Target: GDP-mannose pyrophosphatase from Gammaproteobacteria, possibly a single domain of the enzyme: MEIVRHPGGAGILAIDERDYVCLLRQYRYSVKDWIWEIPAGLIDRNEEPLNTAKRELREEAGLVAKEWKSLGFILPTPGFCNEKIFLYEARAIRFVGSNPEAEEQIEIHWLTLSEALDMAINNQIVDAKTIAILMRTNQVMT

Starting minibinder: SNINPIKVLGEAREIMKYASEEKKEAIVSFLQALFSEASPDFKVKVRAIPKPPGEPPHVVITLKKR

Modelled complex:
């Protein structure tokens, strides 16, 4: 086999009524730095991508949402890996706290969408799925 | 309860745009209590990163699992 196989993932841009977005500040050992990322995670066996998105939003940000919109998917590394990352916009947000599957420590940042877009443009956000979802939100396109 | 901390946070951010530092500290403490009540199994910290007057604050919520 010439291609690395991957179960894929789902990522979420949670947007409140005032156009603030939820970003996480996460340490990534592979790059030895703190990285800005949307909530995201791997698709479990037999799990639909939207259900992954809902589960990961709850686990990583303590949030649930009533309104979900697909923003398609990305192929982060199609040259050697078949990974798809499905992207979702989530609105009508409530904070309900994390569940037992949550990470040991979660740092949640609420930024304006405008500030997050500027950070992506100015190389402060370097995570591919996070840049992509910020570009695909209806707020940018309309 | 029917209180949604995210909606309260949204209103608090508007107030903090023009608030004194004393008022911002009080609002942050209130937000911390509100989010803590929603996450009893976590230690919660809330802070607002300073912004010039009239700009929405950058709010950080840290959840640390017990």
């Amino acid at each position: 086999m010439e291609i690395v196989r991957h179960p894929g993932g789902a990522g979420i841009l949670a947007i409140d009524e005032r156009d603030y977005v939820c970003l996480l500040r996460q340490y990534r050992y592979s790059v030895k730095d703190w990285i800005w990322e949307i909530p995201a995670g791997l698709i479990d066996r037999n799990e639909e991508p939207l259900n992954t998105a809902k589960r990961e939003l709850r686990e990583e940000a303590g949030l649930v949402a009533k309104e979900w919109k697909s923003l398609g998917f990305i192929l982060p590394t199609p040259g050697f890996c078949n990974e798809k990352i499905f992207l979702y916009e989530a609105r009508a947000i409530r904070f309900v706290g994390s569940n037992p599957e949550a990470e040991e420590q979660i740092e949640i940042h609420w930024l304006t969408l405008s500030e997050a877009l500027d950070m992506a443009i100015n190389n402060q956000i370097v995570d591919a799925k996070t840049i992509a979802i910020l570009m695909r939100t209806n707020q940018v396109m309309t | 309860s029917n209180i949604n901390p995210i909606k309260v946070l949204g209103e608090a951010r508007e107030i903090m745009k023009y608030a004194s530092e004393e008022k911002k500290e009080a609002i942050v403490s209130f937000l911390q209590a509100l989010f803590s009540e929603a996450s009893p199994d976590f230690k919660v910290k809330v802070r607002a990163i300073p912004k010039p007057p009239g700009e929405p604050p950058h709010v950080v919520i840290t959840l640390k699992k017990r």

All structures and binding outcomes here are computed, and none has been checked by experiment.

## Mutant 1: R13K+I61H+L63N

In the starting design, the first parent, helix residue R13 forms a salt bridge with target D16 and rests against Y20. In the binder's second strand, I61 and L63 make backbone hydrogen bonds with target I108 and I106, and L63 also lies against F95 and I108. The mutant scores far below the parent, and no reliable complex emerges. Polar groups may suit this hydrophobic surface poorly, but the three substitutions cannot be separated.

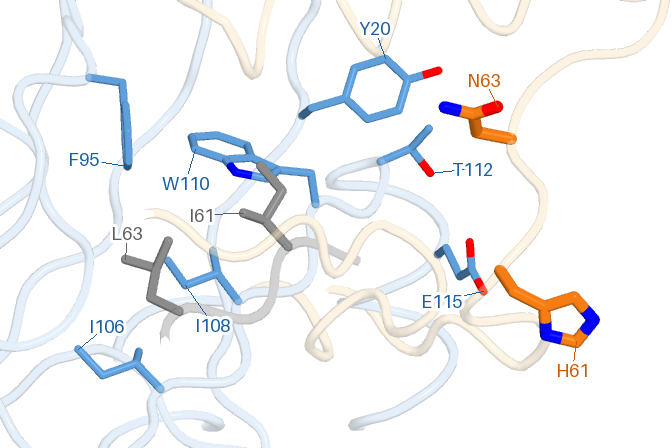
L63N and I61H, overlaid on the parent's pose near target F95, I106 and I108, with old side chains gray, new ones orange and target residues blue. Throughout, dashed lines are the polar contacts of just the one model drawn; a bond that most other predictions lack is treated as absent in the text.

## Mutant 2: K65M

Binder K65, at the end of the second strand, hydrogen-bonds to the backbone of target P100 and pairs with E104. The mutant is expected to be a weaker binder. Methionine only grazes P100 and A102, and new contacts elsewhere, including a salt bridge from binder R47 to target E107, do not compensate. Lysine's amino group probably suits the exposed carbonyls of this acidic loop.

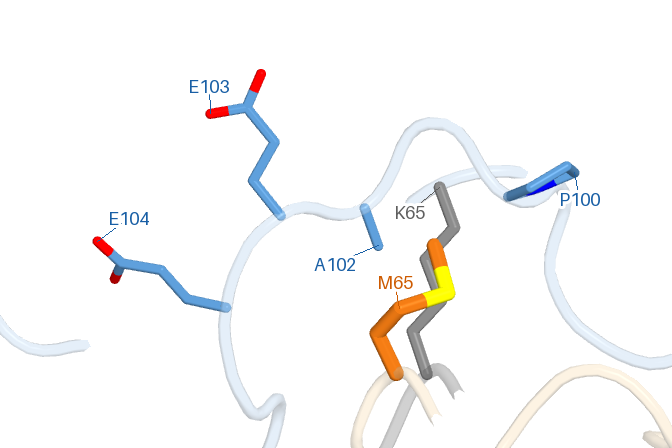
K65M beside target P100, A102, E103 and E104.

## Mutant 3: F42Y

F42, in the binder's first strand, sits against target S98. With tyrosine here, the design scores above the parent and replaces it. The ring keeps S98, reaches I106 and hydrogen-bonds to the backbone of E103, although binder N4 loses its bond to target F95. A ring with a polar tip seems to suit this boundary between hydrophobic strand and polar loop.

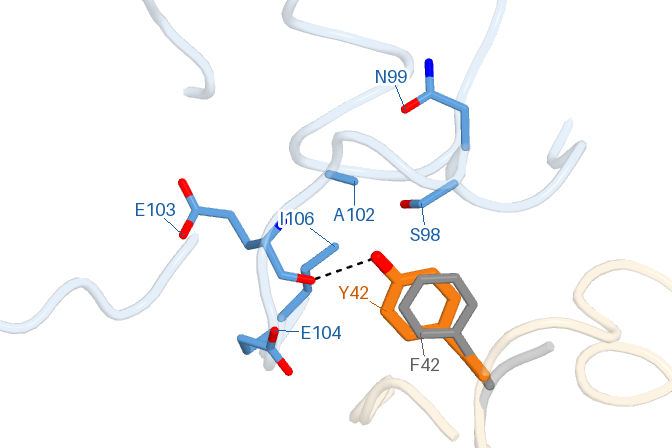
F42Y with target S98, E103 and I106.

## Mutant 4: E14K

E14, on the binder's first helix, lies against target R18. Reversing its charge gives what is expected to be a weaker binder. Lysine still touches R18, bringing two positive charges together, and repulsion is the likely cost.

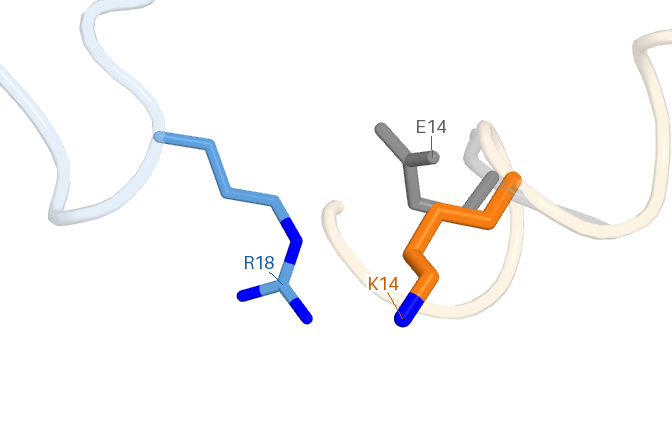
E14K next to target R18.

## Mutant 5: L9I+R13Q+I61M

Binder L9 leans on target W110, R13 bridges to D16, and I61 pairs with the backbone of I108. This combination falls far below the parent in score. I9 keeps W110, Q13 trades the salt bridge for a hydrogen bond to the W110 backbone, and M61 adds contacts with F95 and I108. Binder Y42 loses its bond to target E103. These mixed changes do not readily explain so large a drop.

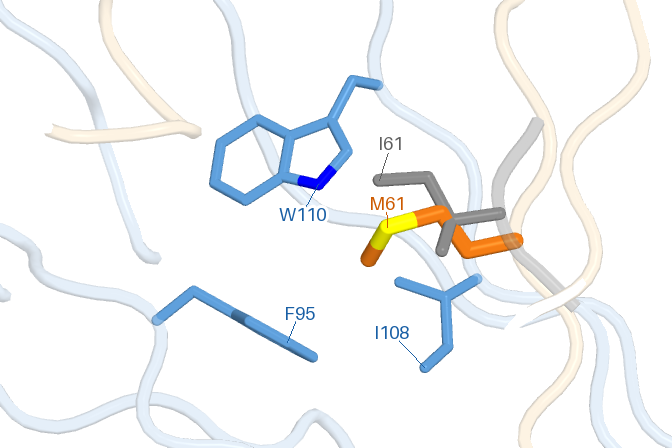
I61M among target F95, I108 and W110.

## Mutant 6: P5E+I61R+K64R

P5, at the start of the binder's first helix, rests on target F95. I61 pairs with I108, while K64 only brushes E104 and Q105. A much weaker binder is expected, and the model cannot place it with confidence. New charges near the target's hydrophobic patch are a plausible cause, though neither is tested alone.

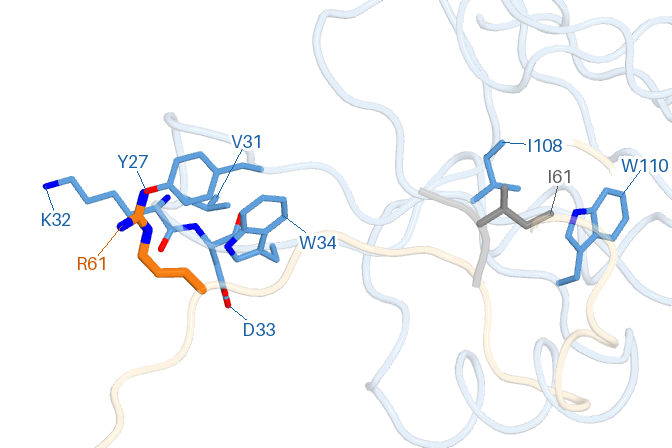
I61R overlaid on the parent's pose, with target W34, I108 and W110.

## Mutant 7: F35Y+I61M+K65Y

F35, on the binder's second helix, touches target F95. I61 pairs with I108, and K65 hydrogen-bonds to the backbones of P100, A102 and E104. The mutant scores far below the parent. Y35 and M61 preserve the old contacts, but Y65 finds no lasting partner, and binder Y42 slips from target E103 and I106. Losing lysine's hold on the loop probably contributes, as in mutant 2.

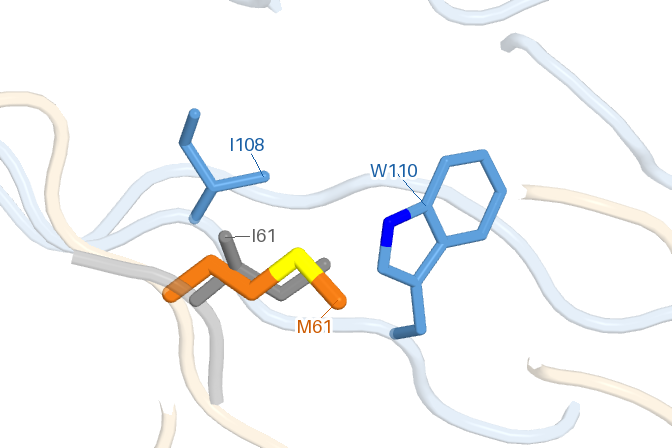
I61M beside target I108 and W110.

## Mutant 8: K51E

K51, in a binder loop, forms a salt bridge with E115 on a target helix. This single substitution is expected to make a much weaker binder. Glutamate has no stable contact with the target, and binder Y42 also leaves target I106. Turning an attractive charge pair into a repulsive one likely explains the drop.

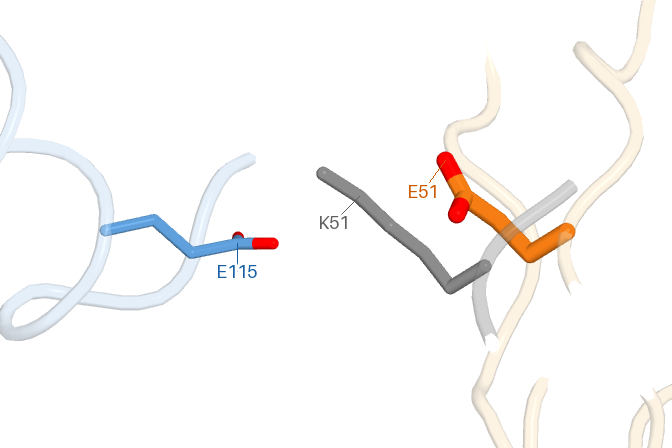
K51E near target E115.

## Mutant 9: R13M+E14D+R47Y

Binder R13 contacts target D16 and Y20, E14 lies against R18, and R47, in the first strand, barely reaches E107. The mutant scores above the parent, so all three substitutions join F42Y in the new parent. M13 gives up the D16 salt bridge and nestles against Y20 and W110. D14 forms a salt bridge with R18 and a hydrogen bond with Y20, while Y47 makes no persistent contact. Better aromatic packing and a well-placed carboxylate may outweigh the lost bridges, which include binder K7 to target E17, but no substitution can be credited individually.

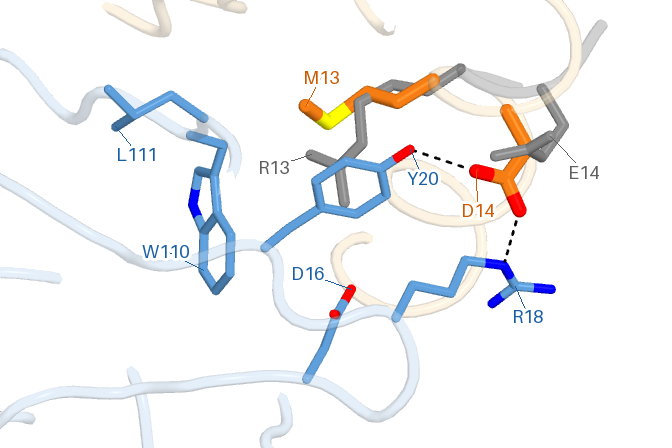
R13M and E14D among target D16, R18, Y20 and W110.

## Mutant 10: L9I

Binder L9 sits against target W110 from the first helix. With isoleucine, the design is expected to be a weaker binder. The W110 contact survives, but binder Y42 and T62 lose target I106 and E107, respectively. Branching close to the backbone may fit this helix less well and shift the binder.

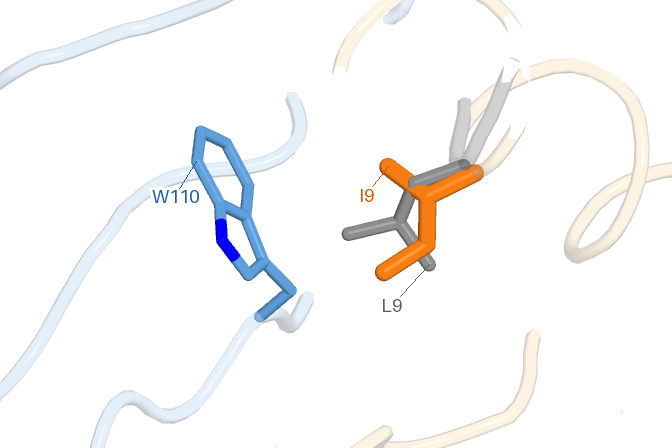
L9I against target W110.

## Mutant 11: A38L

A38, on the binder's second helix, is one of several residues around target F95. Leucine here scores below the parent. It still touches F95, and binder I6 gains target R94, but Y42 loses I106. The space may be too tight for a larger side chain.

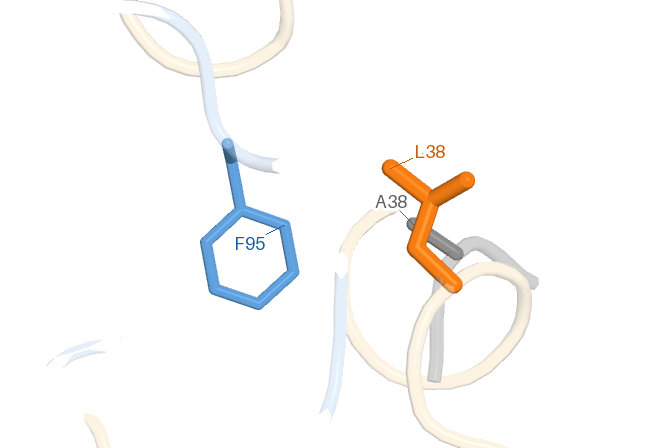
A38L against target F95.

## Mutant 12: L9V+E11Y+T62F

Binder L9 contacts target W110, its helix neighbor E11 skims R18, and strand residue T62 touches E107. Together, the substitutions are expected to give a weaker binder. V9 keeps W110, Y11 lies against R18, and F62 spans Q105 and E107. However, binder I6, V60 and L63 lose target F95, E107 and I108, respectively. The new peripheral contacts may come at the expense of central packing.

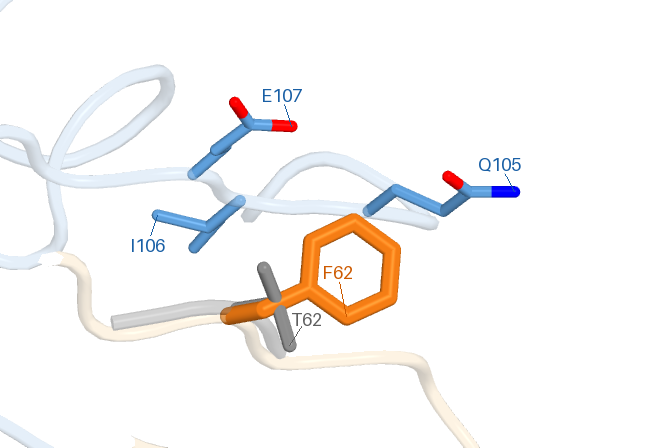
T62F over target Q105, I106 and E107.

## Mutant 13: P56V+L63S+K64E

Binder loop residue P56 touches target Y20 and T112. L63 pairs with I106 and sits against I106 and I108, while K64 grazes E104 and Q105. The score drops below the parent's. V56 keeps both contacts, but S63 exchanges leucine's interactions for a hydrogen bond to S98. E64 has no steady partner, and binder K65 detaches from target E104. The strand's end appears to loosen, consistent with a need for hydrophobic bulk at position 63.

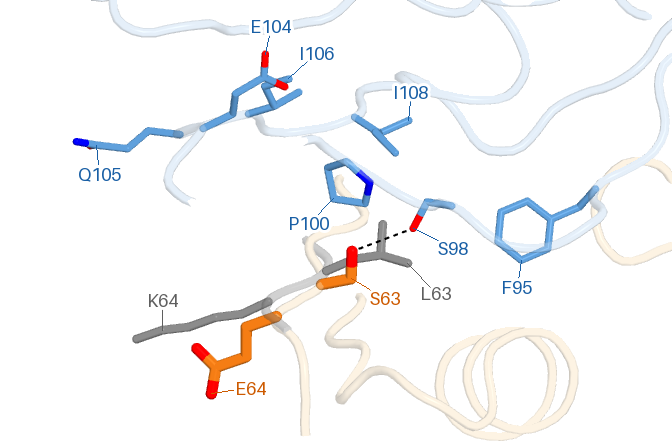
L63S and K64E near target S98, E104, I106 and I108.

## Mutant 14: P57R+H58F+T62N

Binder P57 barely meets target W110. H58, in the second strand, contacts W36, H109 and L111 and hydrogen-bonds to H109, while T62 touches E107. The mutant is expected to be a far weaker binder, and it has no dependable bound pose. Phenylalanine cannot make histidine's side-chain hydrogen bond and asparagine favors strands less than threonine, so several causes are possible.

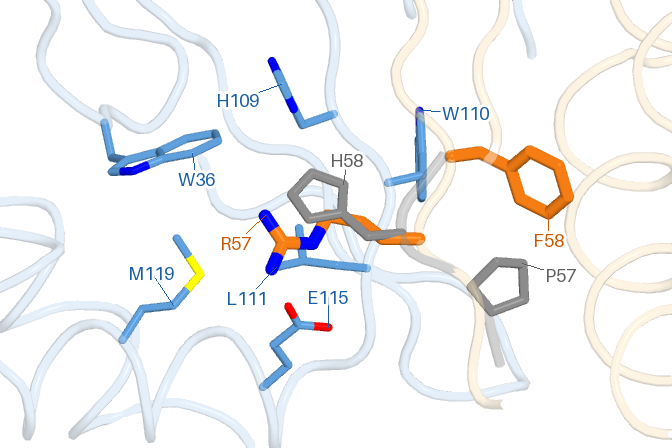
H58F and P57R overlaid on the parent's pose, with target W36, H109, W110 and L111.

## Mutant 15: L9E+D14N+K17H

Along the binder's first helix, L9 rests on target W110, D14 engages R18 and Y20, and K17 just reaches Y20. The mutant scores far below the parent, with its placement on the target uncertain. Putting a charge against tryptophan and removing the charge that pairs with R18 could both contribute.

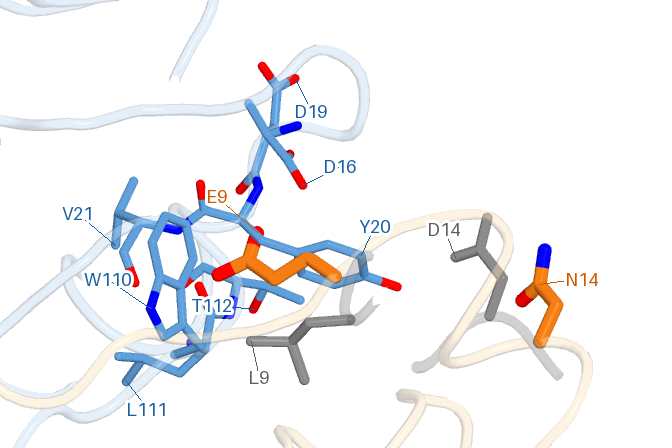
D14N and L9E overlaid on the parent's pose, with target D16, Y20 and W110.

## Mutant 16: V60I

V60, in the binder's second strand, lies across target E107 and H109. The mutant scores about level with the parent, which is retained. Isoleucine touches the same two residues, suggesting that the extra carbon is tolerated but adds little.

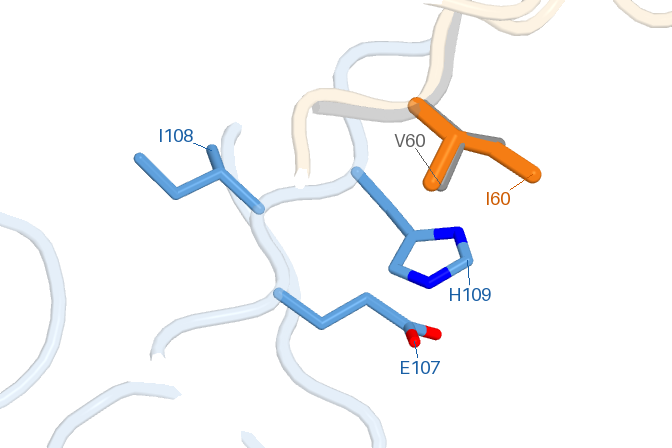
V60I beside target E107, I108 and H109.

## The resulting design

Mutant 9 is the best overall. It carries R13M+E14D+F42Y+R47Y, is expected to be a much stronger binder than the starting design, and has a confidently modeled interface.

Final sequence: SNINPIKVLGEAMDIMKYASEEKKEAIVSFLQALFSEASPDYKVKVYAIPKPPGEPPHVVITLKKR

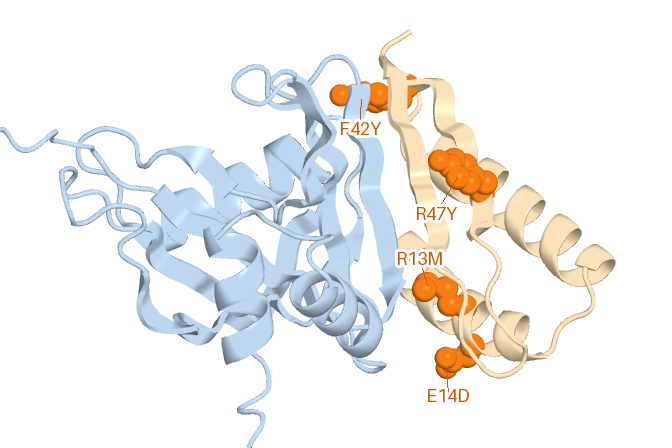
The final complex, with the target pale blue, the binder pale orange and side chains that differ from the start as orange spheres.

## What the predictions favor

The modeled interface rests on strand pairing, with the backbones of binder V59, I61, L63 and K65 bonded to target W110, I108, I106 and E104. Along this strand, the predictions favor keeping H58 against target H109, valine or isoleucine at 60, and hydrophobic L63. Every mutant that changes I61 scores far lower, though each also carries other substitutions.

The target's aromatic residues call for closely fitted nonpolar side chains. Binder P5, I6, F35 and A38 surround target F95, while I6, L9 and M13 cover W110. Leucine is preferred to isoleucine at 9, and alanine to leucine at 38.

At the edges, the predictions favor tyrosine at binder position 42 against target S98 and I106, an acid at 14 facing R18, lysine at 51 facing E115, and lysine at 65 beside the P100–E104 loop. They argue against like-charge pairs, polar groups on the hydrophobic patch, and added bulk that gains outer contacts while disturbing the center.